The binder covered a surface of the FeS cluster biogenesis domain-containing protein from Bacillaceae that was built mainly from β-strands and their connecting loops, with a small helical portion. The target had the sequence: MKEEDNMKLTVTETALEKIQALQDETHRYLVLFYDTVGIGCKVNGIPTVRLAEEPRARDIEVESEALPALIDQQQEVFFAEEVKLDFSNNVFRLSSKEGYLNALIPQTHLTQTDFIENKTEASRGDSC

The starting design was a helical minibinder of 63 residues: SNANLEKFMEQMYYYQLKYNAQPKTKEEFEEFLEKVRKEITDPDMKEFLEAEAKDILEWLEKQ

The structures and binding outcomes described here, however plausible, were computed and not measured. The starting design could not be placed on the target with confidence. Each variant was made from, and compared with, the best design up to that point, called the working design.

The first variant carried E10R in helix 1 of the binder and N20L and Q22E in the following loop; its predicted affinity decreased. Neither it nor the starting design had a reliable pose, so contacts could not explain the decline, and the swaps were dropped.

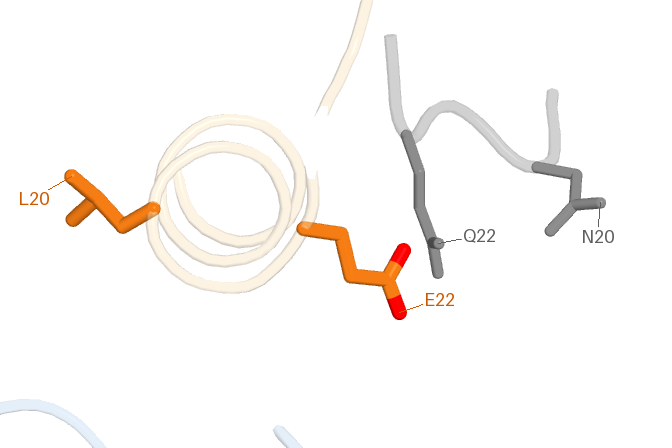
Q22E and N20L, with the old binder laid onto the new pose; old side chains are gray, new ones orange and target residues blue, although none is near enough to appear here. Throughout, dashed lines are the polar contacts of just the one model drawn; only those that persist from model to model count as bonds in the text.

Given E52Q in helix 3, the variant was expected to far surpass the starting design in binding. The binder now took a defined position, in which Gln52 lay against the target's Asn89, Val91 and Leu104 and hydrogen-bonded to Arg93 and the backbone of Asn89. Unlike glutamate, glutamine can donate hydrogen bonds as well as accept them, and its neutral amide was probably easier to bury beside nonpolar side chains. This variant became the working design.

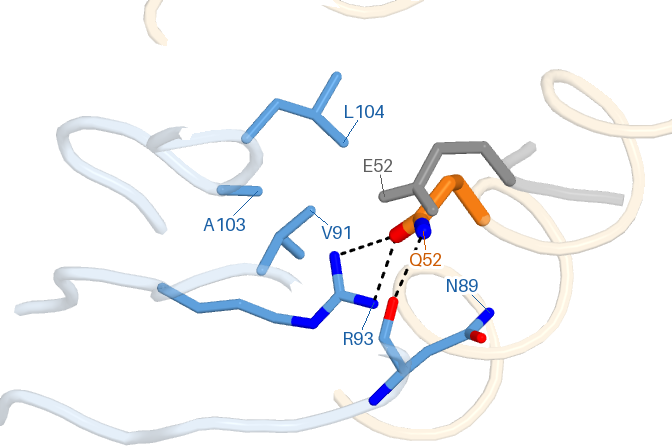
E52Q among the target's Asn89, Val91, Arg93, Ala103 and Leu104.

Relative to the working design, a variant with K24P in the loop and A51D and Q52K in helix 3 was predicted to bind far worse. It no longer docked reliably and was discarded. Proline removed the charge with which Lys24 had paired with the target's Glu98, while Lys52 would have brought a positive charge near the target's Arg93. Either could have been responsible, and the swap of Ala51, which had only grazed the target's Asn89, could not be excluded.

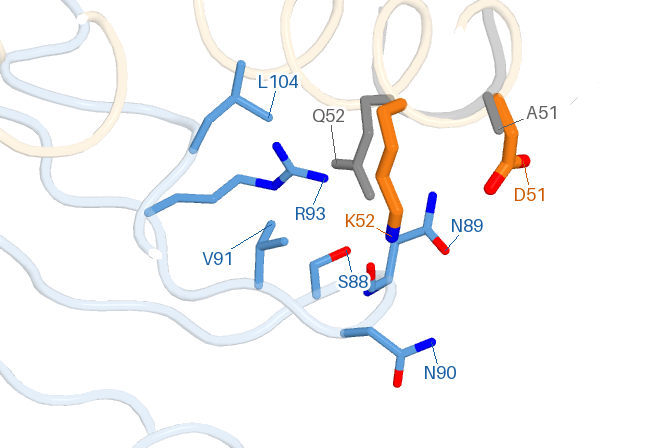
Q52K and A51D laid onto the earlier design's pose, near the target's Asn89, Val91, Arg93 and Leu104.

Predicted binding improved under L5E and L17M, both in helix 1. Glu5 hydrogen-bonded to the target's Asn90, which leucine had scarcely reached. Met17 kept the contacts of Leu17 with the target's Asn44, Gly45 and Ile46 and extended to Asp35, Thr36 and Val37, suggesting that a longer, unbranched chain followed these strands more closely. The binder's Lys24 also gained a backbone hydrogen bond with the target's Tyr100. Both swaps were carried forward, their separate contributions unresolved.

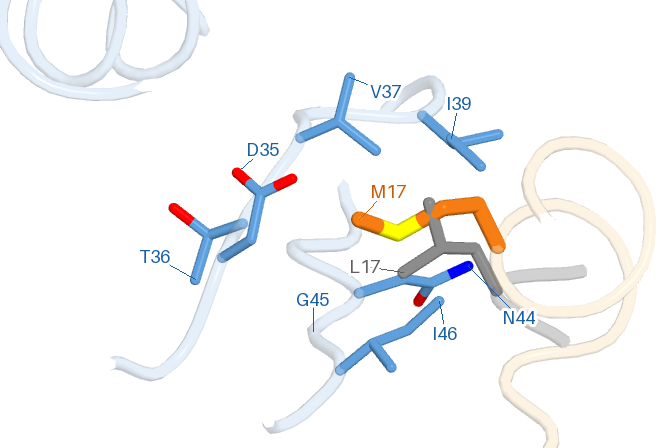
L17M against the target's Asp35, Thr36, Val37, Asn44, Gly45 and Ile46.

With A21F in the loop and W59F in helix 3 applied, modelled binding was maintained. Phe21 only brushed the target's Ile46, Leu101 and Ala103, where alanine had made no lasting contact, and Phe59 rested on the target's Ser95, Gly99 and Tyr100 as tryptophan had. The added ring apparently buried little surface, and neither swap was kept.

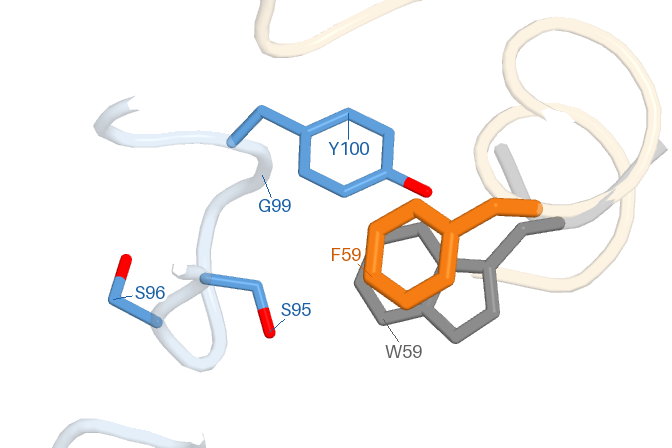
W59F beside the target's Ser95, Ser96, Gly99 and Tyr100.

With W59F alone in place, computed binding was again about the same as for the working design, which was retained. The smaller ring lost the target's Gly99 but still met Ser95 and Tyr100, so the extra bulk of tryptophan seemed dispensable.

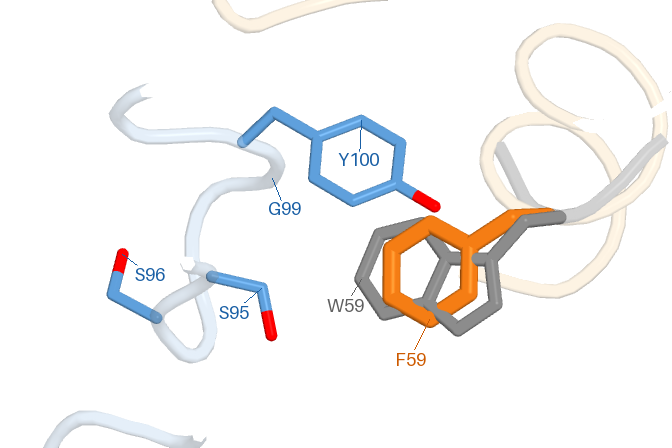
The single swap W59F, with the target's Ser95, Ser96, Gly99 and Tyr100.

Another variant carried I56Q and L60I in helix 3; its predicted affinity decreased. Ile56 had nestled among the target's Tyr100, Ala103 and Leu104. Gln56 formed hydrogen bonds with Tyr100 and Ala103 but packed only against Ala103, whereas Ile60 kept the contact of leucine with Tyr100. The polar bonds probably did not repay the lost nonpolar packing, and the pair was rejected.

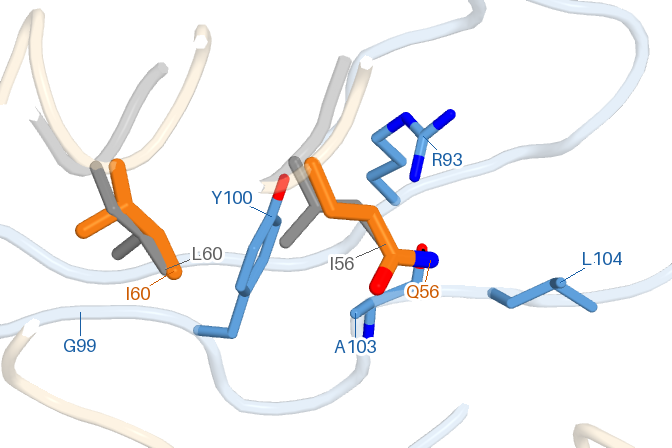
I56Q and L60I near the target's Tyr100, Ala103 and Leu104.

Given E5H and Q16Y in helix 1 and D55Q in helix 3, the variant was expected to fall far short of the working design. His5 lost the hydrogen bond to the target's Asn90, and Tyr16 traded one to Asn102 for added packing against Ala103 and Leu104. Gln55 replaced the salt bridge to the target's Arg93 with a hydrogen bond and no longer bonded to Asn89. Each swap removed a polar interaction, so the cost may have been shared, and none was kept.

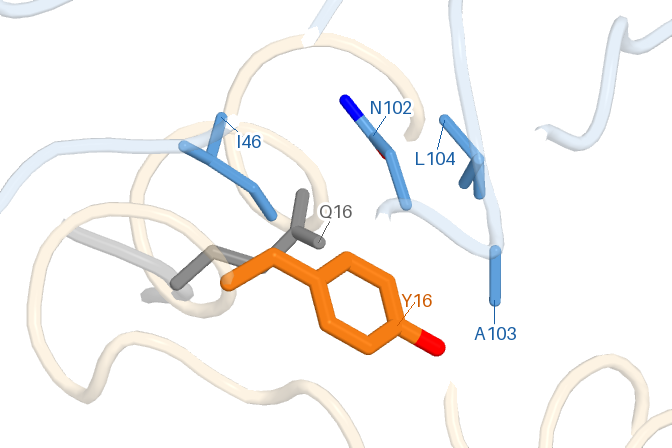
Q16Y among the target's Ile46, Asn102, Ala103 and Leu104.

Relative to the working design, a variant combining E6D and M12L in helix 1 with W59F was predicted to bind better. Asp6 lightly touched the target's Thr108, where glutamate had found no stable partner, Leu12 replaced methionine against Leu104, and Phe59 lay on Ser95 and Tyr100. Elsewhere, the binder's Glu10 and Tyr13 engaged the target's His109 and Pro106, respectively, but these contacts had also arisen in rejected variants and did not by themselves explain the gain. Since W59F alone had been neutral, the helix 1 swaps were the likelier source. All three entered the working design.

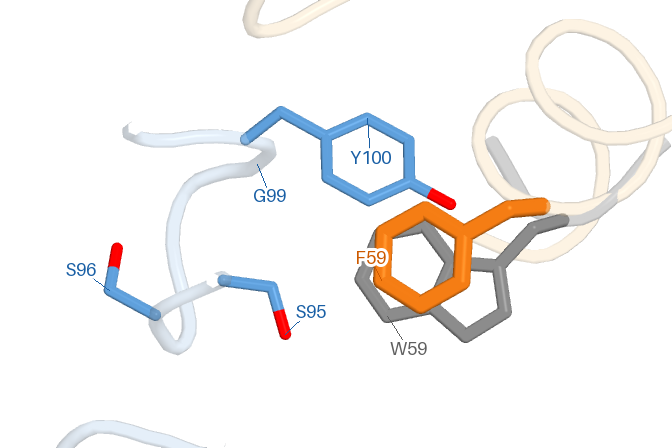
W59F facing the target's Ser95, Ser96, Gly99 and Tyr100.

Predicted binding was severely impaired under E10V and Y14W in helix 1 and F59L in helix 3. Val10 lost the hydrogen bond and packing with the target's His109, and Trp14 rested on Val37 where tyrosine had met Ile39. Leu59 kept the target's Tyr100 but exchanged Ser95 for Arg93. The loss of a hydrogen-bond acceptor or the altered fit of either hydrophobic side chain could have mattered, and the variant was set aside.

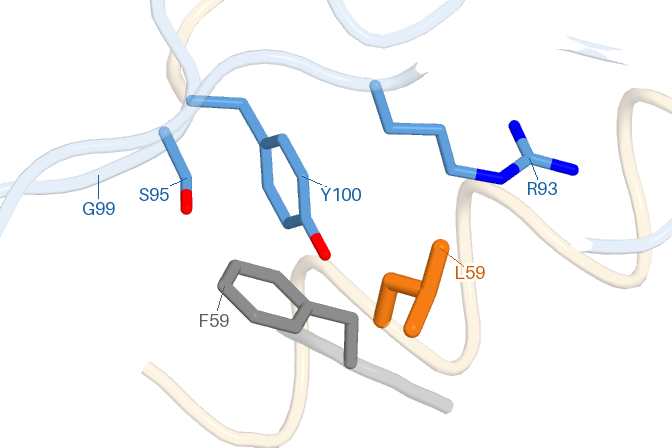
F59L with the target's Arg93, Ser95, Gly99 and Tyr100.

With Q16K in helix 1, Q22W in the loop and F59M in helix 3 applied, modelled binding was greatly reduced. No dependable pose remained, and the swaps were dropped. In the working design, Gln16 had hydrogen-bonded to the target's Asn102 and to the backbone of Ala103 and Leu104, an arrangement that lysine, a charged donor, was unlikely to reproduce. However, the binder's Gln22 had lain against the target's Pro47 and Leu101, and Phe59 against Ser95 and Tyr100, so the loss could not be assigned to one swap.

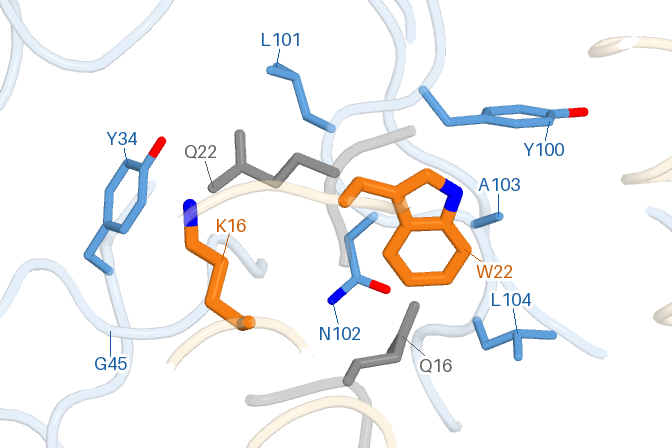
Q22W and Q16K near the target's Tyr34, Gly45 and Tyr100 to Leu104.

With Q52N and D55E in place in helix 3, computed binding was weaker than for the working design. Glu55 preserved the salt bridge to the target's Arg93 and the hydrogen bond to Asn89, and also bonded to Ser88. Asn52, in contrast, lost the hydrogen bonds of glutamine and merely skimmed the target's Val91, Arg93 and Leu104, making it the likelier cause. Neither swap was adopted.

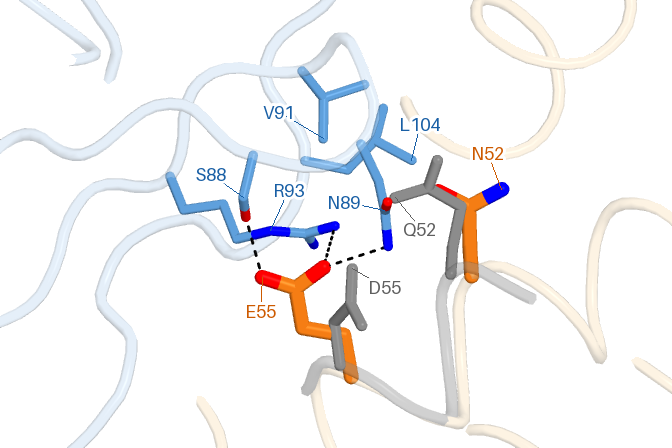
Q52N and D55E beside the target's Ser88, Asn89, Val91, Arg93 and Leu104.

A further variant carried only Q52N; its predicted affinity also decreased. Of the contacts made by Gln52, only the packing against the target's Leu104 survived. Asparagine offers the same amide on a chain one methylene shorter, so the position evidently depended on reach as well as chemistry, and glutamine was retained.

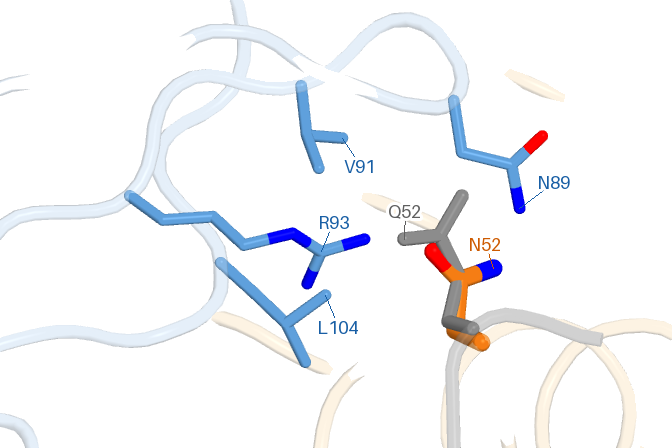
Q52N with the target's Asn89, Val91, Arg93 and Leu104.

Given Q52V and I56L in helix 3, the variant was expected to bind far more weakly than the working design. Val52 had no side-chain hydrogen bonds to offer and hardly reached the target's Leu104. Leu56 still met Leu104 but lost Tyr100 and Ala103, which suggested that even an isomer of isoleucine fitted that patch less well. The effects were not separated, and both swaps were discarded.

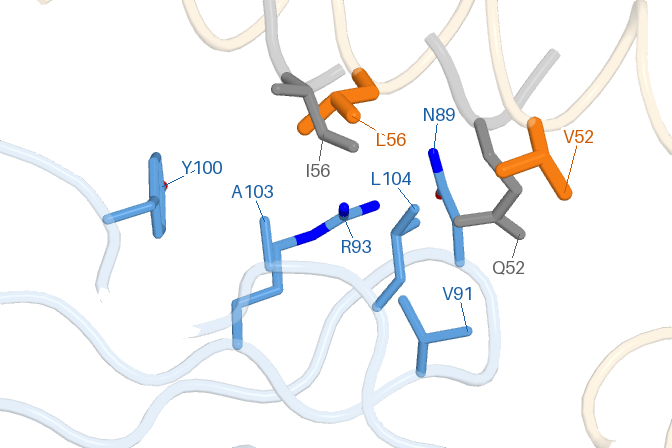
I56L and Q52V among the target's Asn89, Val91, Arg93, Tyr100, Ala103 and Leu104.

Relative to the working design, a variant pairing the reversion D6E with Q52N was predicted to bind far worse. Asn52 held on to the target's Arg93 and Leu104 but lost Asn89 and Val91. Glu6 made no persistent contact, and the binder's Glu10 and Tyr14 parted from the target's His109 and Ile39. Because the decline exceeded that of Q52N alone, Asp6 appeared to matter despite its faint contact with the target's Thr108, perhaps through the seating of helix 1. The working design stood.

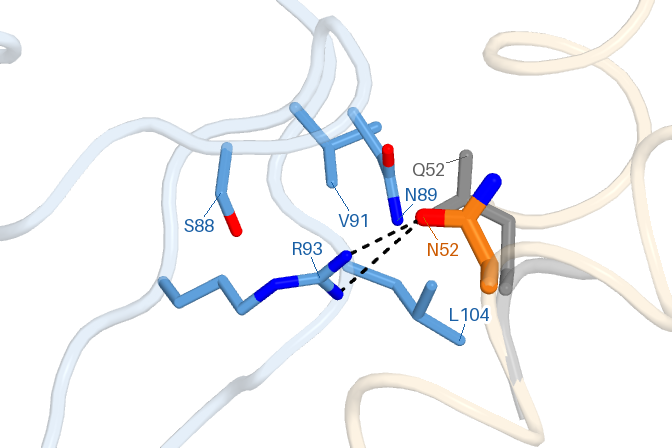
Q52N near the target's Ser88, Asn89, Val91, Arg93 and Leu104.

Predicted binding was strongly impaired under Q16I and M17Y in helix 1 and F59L in helix 3. Ile16 touched only the target's Leu104 and forfeited the hydrogen bonds of glutamine. Tyr17 gained a hydrogen bond to the target's Asp35 and contact with Ile39, but left Val37, Asn44 and Gly45, while Leu59 again exchanged Ser95 for Arg93. The missing amide at binder position 16 was a plausible contributor, though not an isolated one, and the variant was rejected.

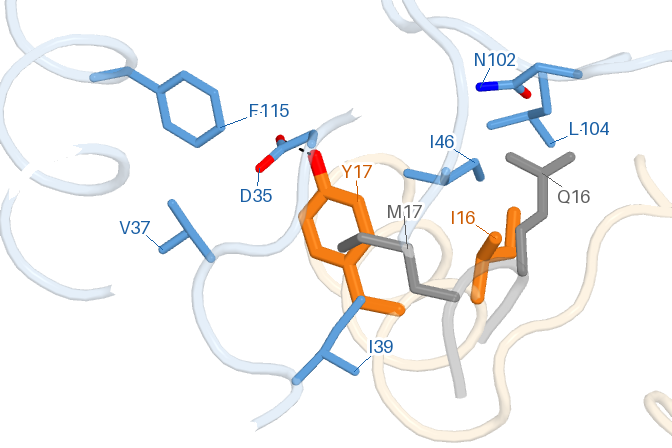
M17Y and Q16I with the target's Asp35, Val37, Ile39, Ile46, Asn102 and Leu104.

With A51Q applied in helix 3, modelled binding was essentially maintained. Glutamine, like alanine, made only glancing contact with the target's Asn89, consistent with a position at the rim of the interface, and the swap was not kept.

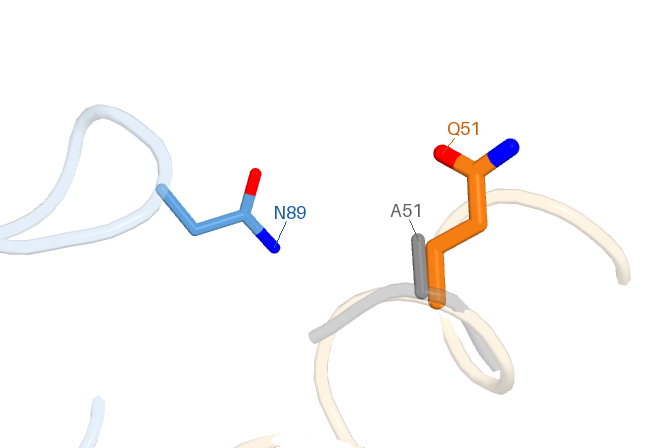
A51Q next to the target's Asn89.

The best design overall therefore carried L5E, E6D, M12L, L17M, E52Q and W59F. It had a confidently modelled interface and was predicted to bind far better than the starting design. Its sequence was: SNANEDKFMEQLYYYQMKYNAQPKTKEEFEEFLEKVRKEITDPDMKEFLEAQAKDILEFLEKQ

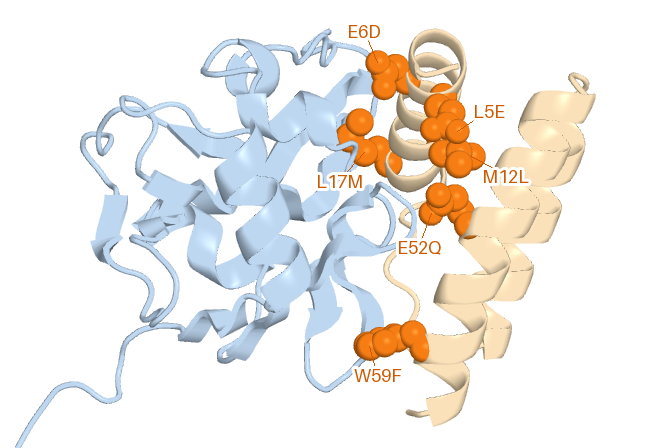
The final complex, with the target pale blue, the binder pale orange and the side chains that differ from the start as orange spheres.

Taken together, the predictions favored a binder that set well-placed amides within nonpolar packing. The clearest preference was for glutamine at binder position 52, neutral and long enough to bond with the target's Asn89 backbone and Arg93. Nearby, an acidic residue at position 55 paired with Arg93, isoleucine at 56 covered the target's Tyr100, Ala103 and Leu104, and either phenylalanine or tryptophan at 59 served against Ser95 and Tyr100. In helix 1, where the evidence came from combined swaps, the predictions favored Gln16 against the target's Asn102 to Leu104, a flexible Met17 across Val37, Gly45 and Ile46, and the short Asp6. The binder's Met9 and Leu12 added packing on the target's Leu104, while Glu10, Tyr13, Tyr14 and the loop residue Lys24 met the target's His109, Asp35, Ile39 and Glu98, respectively.

The predictions disfavored a charged or shorter side chain at binder position 52. Variants that replaced Gln16 or Ile56, removed the charge at 55 or put a nonaromatic residue at 59 also fared worse, although always in company with other swaps. Added bulk at the peripheral positions 21 and 51 brought no predicted benefit.